# Reshaping a minibinder against a thioredoxin-like protein

A phenylalanine on one of the target's helices marked this binding site, in a nonpolar patch bordered by arginines and aspartates. The target was a thioredoxin-like fold domain-containing protein from Methylobacteriaceae, and the binder was a 90-residue minibinder. Every structure and outcome described here was computed, and none was measured.

Target sequence: MRIDRRSFIAAAGLALACPRAAFALDIAATGSSLPDKAMGTGAQTLYVYMSMGCPSCAEFHRKTIAEVRRVLADAGRLRIVYREFPLDGRSYAAAMLARQAGDRYFEALDLLFAEQAFWMQAKDSGSAFRTLAARLGLPPGIVGTVATDRPLFDGIAAIRKHAITLGVSGTPTLFVQGEMYEGGLPAPVLISRFG

Starting binder: DDDAGDVVLNVMIIRMILNDEPEDDDELEEAMRYFFGEGGEPEDVLEEIENVYDETKREADPGDEEAQRFLEDLADLIERVRRVIRRNRQ

The predicted pose of the binder on its target:
Amino acid sequence: MRIDRRSFIAAAGLALACPRAAFALDIAATGSSLPDKAMGTGAQTLYVYMSMGCPSCAEFHRKTIAEVRRVLADAGRLRIVYREFPLDGRSYAAAMLARQAGDRYFEALDLLFAEQAFWMQAKDSGSAFRTLAARLGLPPGIVGTVATDRPLFDGIAAIRKHAITLGVSGTPTLFVQGEMYEGGLPAPVLISRFG
Amino acid sequence: DDDAGDVVLNVMIIRMILNDEPEDDDELEEAMRYFFGEGGEPEDVLEEIENVYDETKREADPGDEEAQRFLEDLADLIERVRRVIRRNRQ
């Protein structure tokens, strides 16, 4: 908590001072000019704050979200929104690379989570990201673009800063019907809550 | 010591620190440790920022306003980190 004192204080103040309706609107807002990245459709939304380098996030995405997506999102009963909350520089770079994939954001996310150990442990992370960009069909120069894309960087930073005001301090963190859950939830629980 | 800094990683970390907007030397030191992790000692961070500065200056066209602004931010950050190092040695 001490690492981001401003975010902790702001999140605590928001939770204590705001009506439930105002807090729900704050959760719905990205805090950024970047669009939400979403899967599925539906009247209800599951918000997933994640870091690309977080092992728990990779497992949650691959197992839990895959099932929730299949059962609810693909059936038009749930919208699943992913929001970047990078915990380190490599995760930040990975998030930017996924955003550069455009409409293939979730394809990029699948690859980055599947190859997490490779790019998190690489001695030369730029080389690792160039290899992954090639597998996604992106130009090799895209990694240099990531390193210098100030507007994209600032857009992700705004998402992170807003998340801190909501009380997000780690990943994965979920918002389910206005309630925050650190560390995720099992698929049956999520399916029951939204089903 | 042959371990060259990871330029892409270090650019991302430096931008995270700048965007965190640490207000004083204590906050800056905390940000360096948080974002750099094991390599977050001010002396090590200074070396990495200087490497990014040199690389950016070498590669940037003089008319690239974004790169020149980044060089200014890096120079300011270098001086701030030097202040932390001096304080810690007292």

The binder's helix 1 laid Val8, Leu9, Met12, Arg15, Met16 and Asn19 against the site, while helix 4 reached its edge. Each mutant was made from the incumbent, the best design up to that point, and compared with it.

## The middle of helix 1

The first mutant carried arginine in place of both Met12 and Met16. Met12 had rested against target Ala93, Met96 and Ala147, and Met16 against target Asp88, Tyr92 and Phe153. Computed against the starting design, the pair was strongly negative for binding. No reliable bound arrangement emerged. Burying charges on a largely nonpolar surface was probably costly, though neither substitution was tested alone.

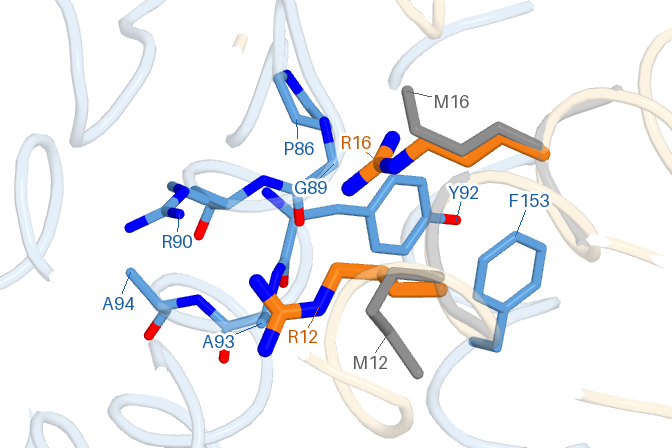
Arginine in place of Met12 and Met16, laid onto the earlier pose, with old side chains gray, new ones orange and target residues, including Tyr92, Ala93 and Phe153, blue. Each close-up shows one of several predicted models, with close polar atoms joined by dashes; only those that persist from model to model count as bonds in the text.

## Helix 4 and the edge around target Thr148

Next came serine in place of Val11 and asparagine in place of Glu66. Val11 had made no consistent contact, whereas Glu66 had formed a salt bridge with target Arg150. The predicted effect on affinity was highly beneficial, and this mutant became the incumbent.

The binder shifted, with Ser11 meeting target Ala147 and Asn66 grazing target Thr148, Asp149 and Pro151. Binder Met12 gained target Tyr92, and binder Asp73 took over the bridge to Arg150. A better overall seating may explain the gain, which could not be assigned to either substitution.

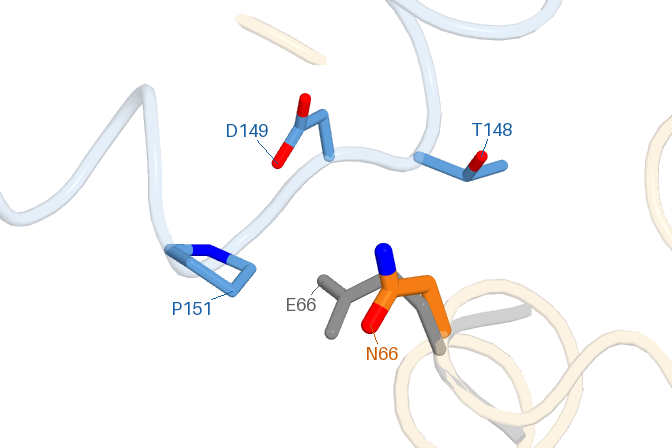
Asparagine in place of Glu66 near target Thr148, Asp149 and Pro151, with the old binder laid onto the new pose.

Binder Ala67 lay against target Thr148. With glutamate in place of Ala67, the modelled hold on the target loosened. Glu67 still touched Thr148, but binder Met12 lost target Tyr92, and binder Arg15 stopped leaning on target Arg150. The longer, charged side chain may have disturbed packing well beyond its own position.

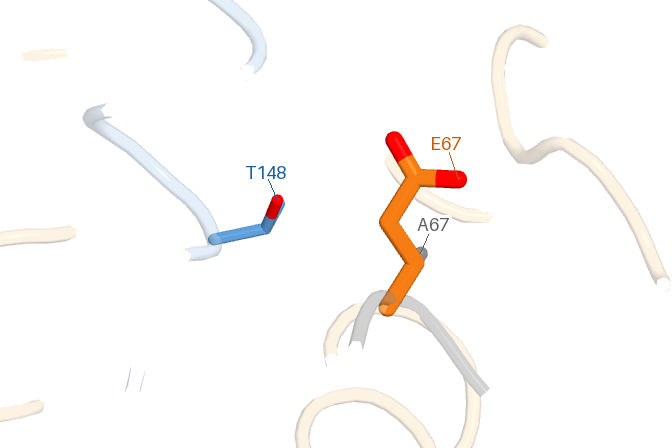
Glutamate in place of Ala67 beside target Thr148.

Leucine in place of Phe70 altered a residue that had only brushed target Ala147 and Thr148. The computed comparison with the incumbent was about flat for binding, and Phe70 stayed. Leu70 settled against target Thr148 and Arg150, and binder Ser11 and Arg15 gained hydrogen bonds to the target backbone. However, Arg15 left target Arg150 and binder Asn19 left target Phe153, so gains and losses may have cancelled.

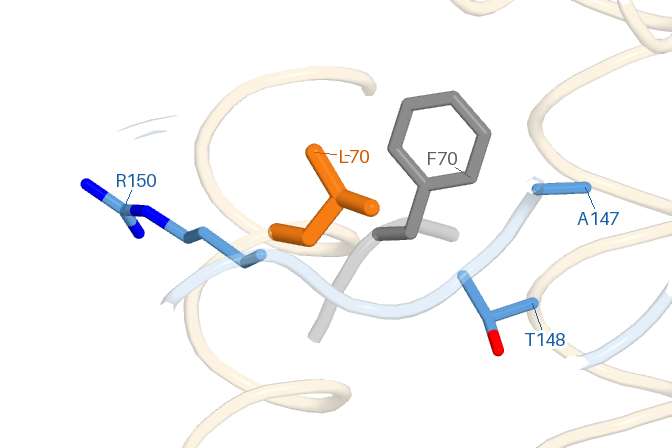
Leucine in place of Phe70, with target Ala147, Thr148 and Arg150.

## Along helix 1, from target Arg90 to Phe153

Glutamine in place of Leu9 changed a side chain that had lain against target Gly89 and Arg90. The expected effect on affinity was strongly beneficial, and Gln9 joined Ser11 and Asn66 in the incumbent. Glutamine kept the contact with Arg90 and added a hydrogen bond to it, while binder Asn66 settled onto target Thr148. An amide oxygen can accept a hydrogen bond from arginine, as leucine's side chain cannot, which likely suited this polar border.

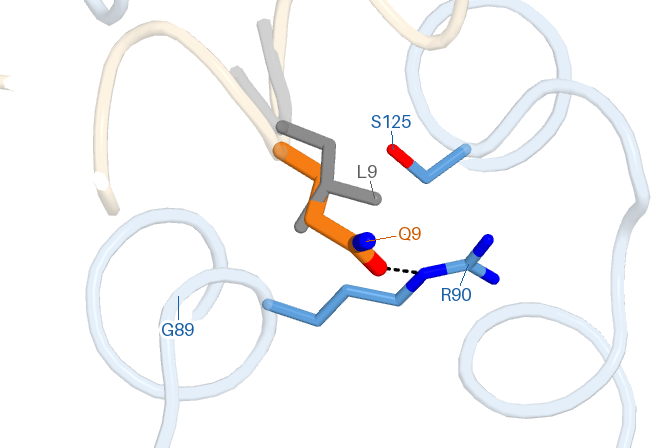
Glutamine in place of Leu9, with target Gly89, Arg90 and Ser125.

Another mutant combined isoleucine in place of Arg15 with valine in place of Met16. Arg15 had hydrogen-bonded to the backbone of target Ala147 and touched target Phe153 and the like-charged Arg150. Met16 had spanned target Asp88, Tyr92 and Phe153. With this pair, the predicted hold loosened greatly.

Both new residues reached only Phe153. The binder moved, and its Met12, Asn19 and Asn66 also lost contacts. Shorter, beta-branched side chains probably lacked the necessary reach, although their separate costs were unknown.

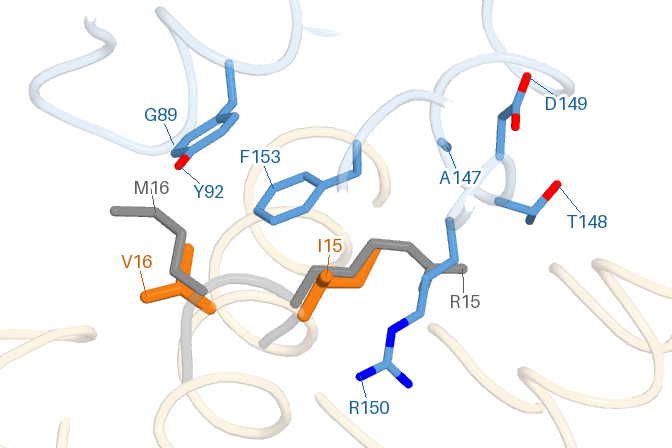
Isoleucine in place of Arg15 and valine in place of Met16, with target residues including Tyr92, Ala147, Arg150 and Phe153.

Tryptophan in place of Ser11 enlarged a residue that had sat against target Ala147. Computed against the incumbent, it was strongly negative for binding. Trp11 still touched Ala147, but the pose changed: binder Val8 lost target Gly126, and binder Arg15 lost its backbone hydrogen bond and its packing against target Arg150. The bulky ring seemed to wedge the helix out of position.

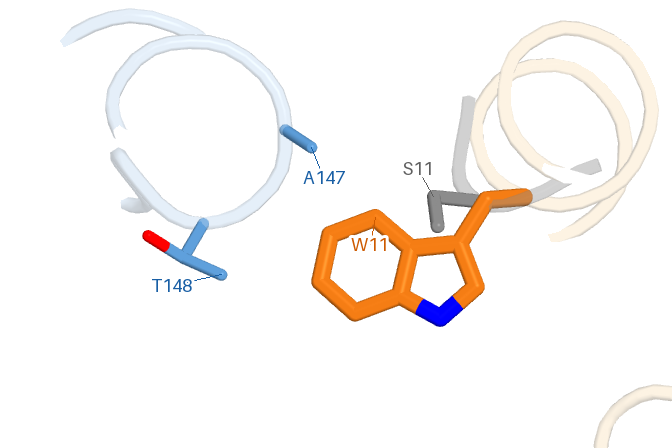
Tryptophan in place of Ser11 beside target Ala147 and Thr148.

Glutamate then went in place of both Gln9, which had hydrogen-bonded to target Arg90, and Ala67, which had touched target Thr148. The predicted effect on affinity was severely detrimental. Glu9 formed a salt bridge with Arg90, Glu67 hydrogen-bonded to Thr148, and binder Glu30 paired with target Arg2. Yet binder Ser11, Met12 and Asn66 lost target Ala147, Val146 and Thr148, respectively. The new polar links apparently failed to repay that packing. Since Glu67 had already been unfavorable alone, Glu9's share remained uncertain.

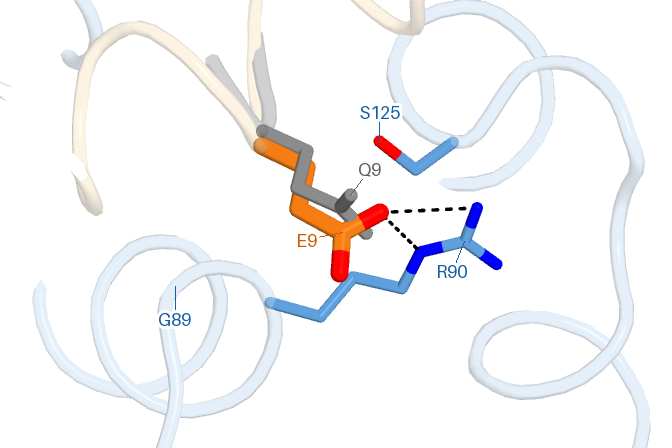
Glutamate in place of Gln9, with target Gly89, Arg90 and Ser125.

Glutamate in place of Arg15 reversed the charge of a residue that had contacted target Ala147, Arg150 and Phe153. The modelled hold loosened drastically, and no dependable pose was found. Although an acid might have complemented Arg150, its side chain could not donate arginine's backbone hydrogen bond and was probably ill suited to lying against Phe153.

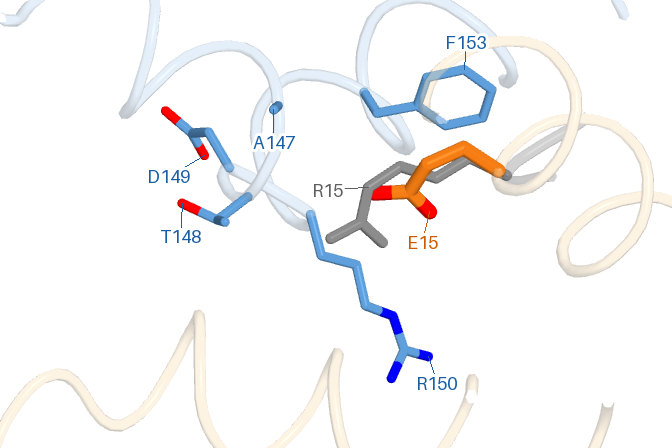
Glutamate in place of Arg15, laid onto the earlier pose near target Ala147, Asp149, Arg150 and Phe153.

## The pocket around binder Met12

The next mutant had isoleucine in place of Gln9 and proline in place of Met12. Gln9 had engaged target Arg90, while Met12 had nestled among target Gly89, Tyr92, Ala93, Met96, Val146, Ala147 and Phe153. The computed result was strongly negative for binding, and the binder could not be placed with confidence. Proline lacks the backbone hydrogen that a helix needs, and isoleucine's side chain cannot hydrogen-bond to Arg90, so either could have contributed.

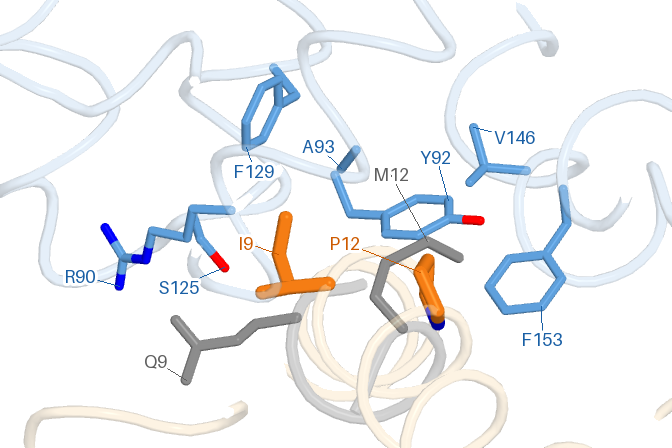
Proline in place of Met12 and isoleucine in place of Gln9, with target residues including Arg90, Tyr92, Ala93 and Phe153.

Phenylalanine in place of Met12 changed the occupant of that same pocket and nothing else. The expected effect on affinity was highly detrimental. The ring reached the same target residues, but binder Ser11 lost target Ala147 and binder Arg15 no longer rested on target Arg150. Being nonpolar was apparently insufficient: flexible methionine may have fitted where a rigid ring displaced its neighbors.

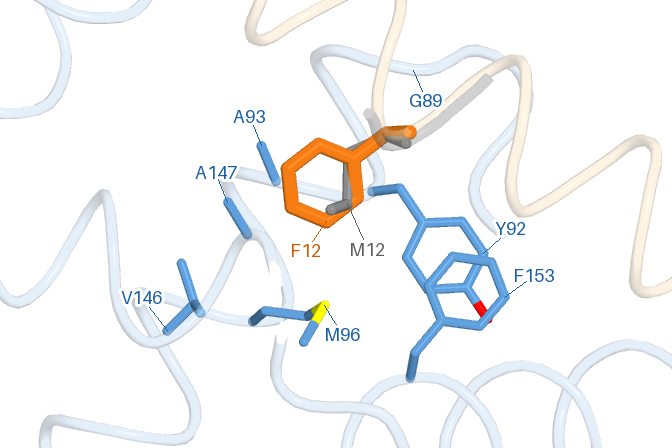
Phenylalanine in place of Met12 among target residues including Tyr92, Ala93, Met96 and Phe153.

## The target surface from Ala147 to Phe153

Binder Phe70 had made only glancing contact around target Thr148. With arginine in place of Phe70, the predicted hold loosened sharply. Arg70 found no lasting partner, the binder shifted, and its Ser11, Arg15 and Asn66 all lost packing. Added positive charge near target Arg150 was one possible cause, consistent with neutral leucine having been tolerated.

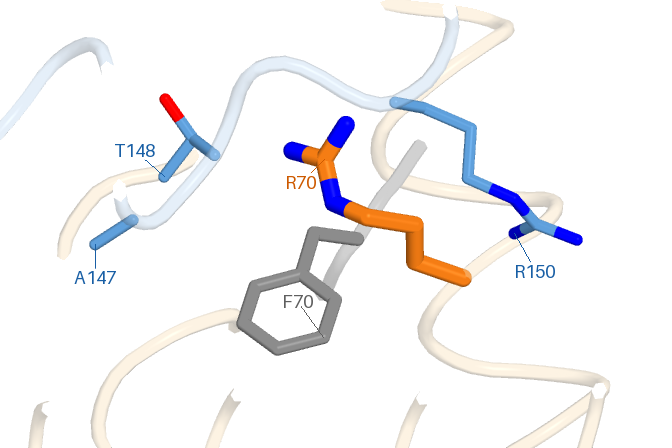
Arginine in place of Phe70, with target Ala147, Thr148 and Arg150.

Methionine in place of Arg15 removed the side chain that had bonded to the backbone of target Ala147 and lain against target Arg150 and Phe153. Computed against the incumbent, it was positive for binding, and Met15 was carried forward.

Met15 stretched across target Thr148, Asp149, Arg150 and Phe153. Binder Leu18 also reached Arg150, and binder Asn19 gained hydrogen bonds to target Asp154 and Lys161, although binder Asn66 lost Thr148. Methionine probably relieved the charge repulsion while preserving a long nonpolar reach, a combination that neither glutamate nor isoleucine had offered.

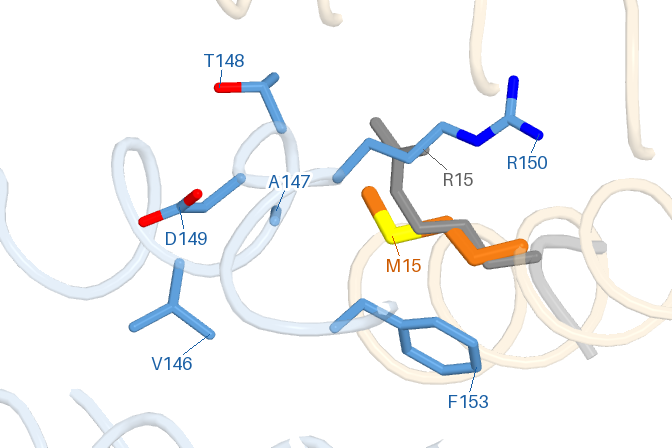
Methionine in place of Arg15, with target residues including Thr148, Asp149, Arg150 and Phe153.

Phenylalanine in place of Met12 was then paired with glutamine in place of Met15. Met12 had filled the pocket by target Tyr92 and Met96, and Met15 had covered target Thr148 to Arg150 and Phe153. The predicted effect on affinity was severely detrimental.

In an altered pose, Phe12 touched only target Ala93, Val146 and Ala147, and Gln15 only target Thr148. Binder Tyr34 gained target Leu87, but binder Asp6 lost links to target Arg90 and Ser125, and binder Val8 lost target Phe129. Phe12 had been costly alone and might have accounted for much of this.

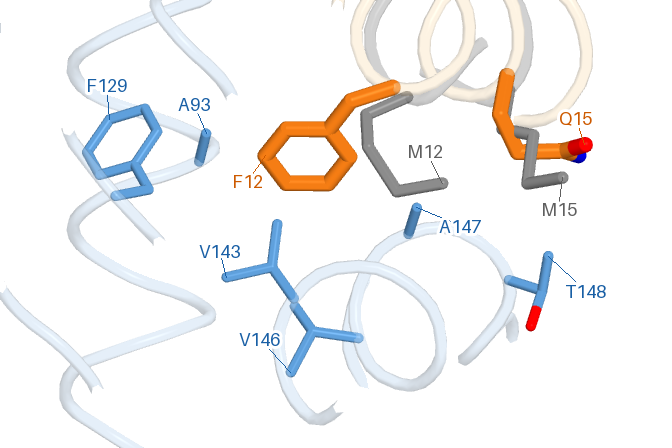
Phenylalanine in place of Met12 and glutamine in place of Met15 near target Ala93, Val146, Ala147 and Thr148, with the old binder laid onto the new pose.

## Helix 2 and the target's amino terminus

Glutamate in place of Asp20 came with glutamine in place of Tyr34. Asp20 had formed a salt bridge with target Arg5, while Tyr34 had no regular partner. The modelled hold was essentially unchanged, and the incumbent stayed. Neither new residue kept in contact with the target, suggesting that this peripheral bridge contributed little.

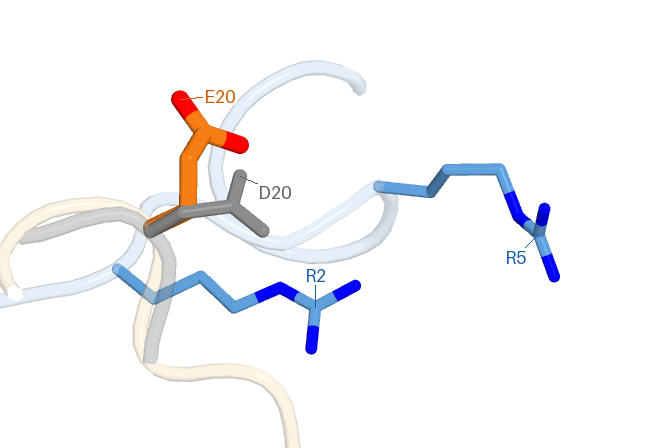
Glutamate in place of Asp20, with target Arg2 and Arg5.

Leucine in place of Glu30 accompanied glutamate in place of Ala31. Glu30 had lacked a stable contact, and Ala31 had just grazed target Arg5. The computed comparison was about flat for binding, and neither substitution was kept. Neither new side chain engaged the target consistently, which likely explained the indifference.

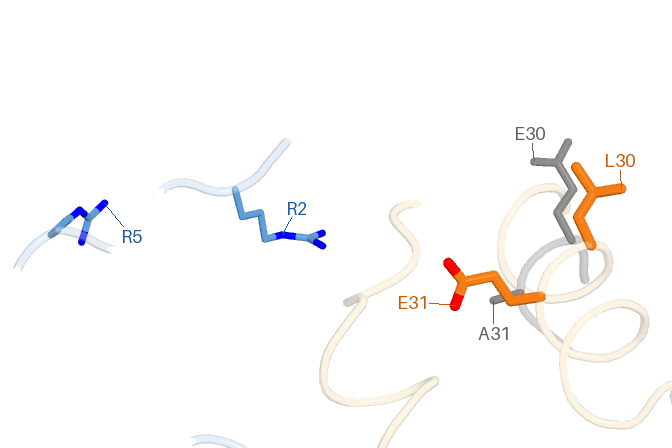
Leucine in place of Glu30 and glutamate in place of Ala31, with target Arg2 and Arg5.

## The whole interface

The best design carried glutamine in place of Leu9, serine in place of Val11, methionine in place of Arg15 and asparagine in place of Glu66. Its predicted binding was far better than the starting design's, and its interface was modelled with confidence.

Final binder: DDDAGDVVQNSMIIMMILNDEPEDDDELEEAMRYFFGEGGEPEDVLEEIENVYDETKREADPGDENAQRFLEDLADLIERVRRVIRRNRQ

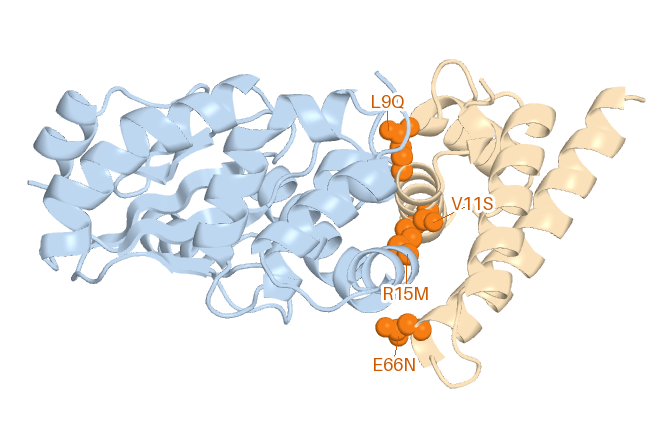
The final complex, with the target pale blue, the binder pale orange and side chains that differ from the start as orange spheres.

The predictions favored a binder whose helix 1 presented long, flexible, nonpolar side chains: Met12 in the pocket by target Ala93 and Met96, with Met15 and Met16 against target Phe153. Polar partners suited the borders, where binder Asp6 and Gln9 met target Arg90, binder Asn19 met target Asp154 and Lys161, and binder Asp73 met target Arg150. Near target Ala147 and Thr148, the models preferred the binder's small Ser11 and neutral Asn66, introduced only as a pair, along with alanine at 67 and phenylalanine or leucine at 70.

Binder positions 20, 30, 31 and 34 tolerated the substitutions tried. The predictions argued against an aromatic ring at 11 or 12, charge at 15, glutamate at 67 and arginine at 70. Less certainly, because the evidence came from paired substitutions, they also disfavored arginine at 12 and 16, proline at 12 and short branched residues at 15 and 16.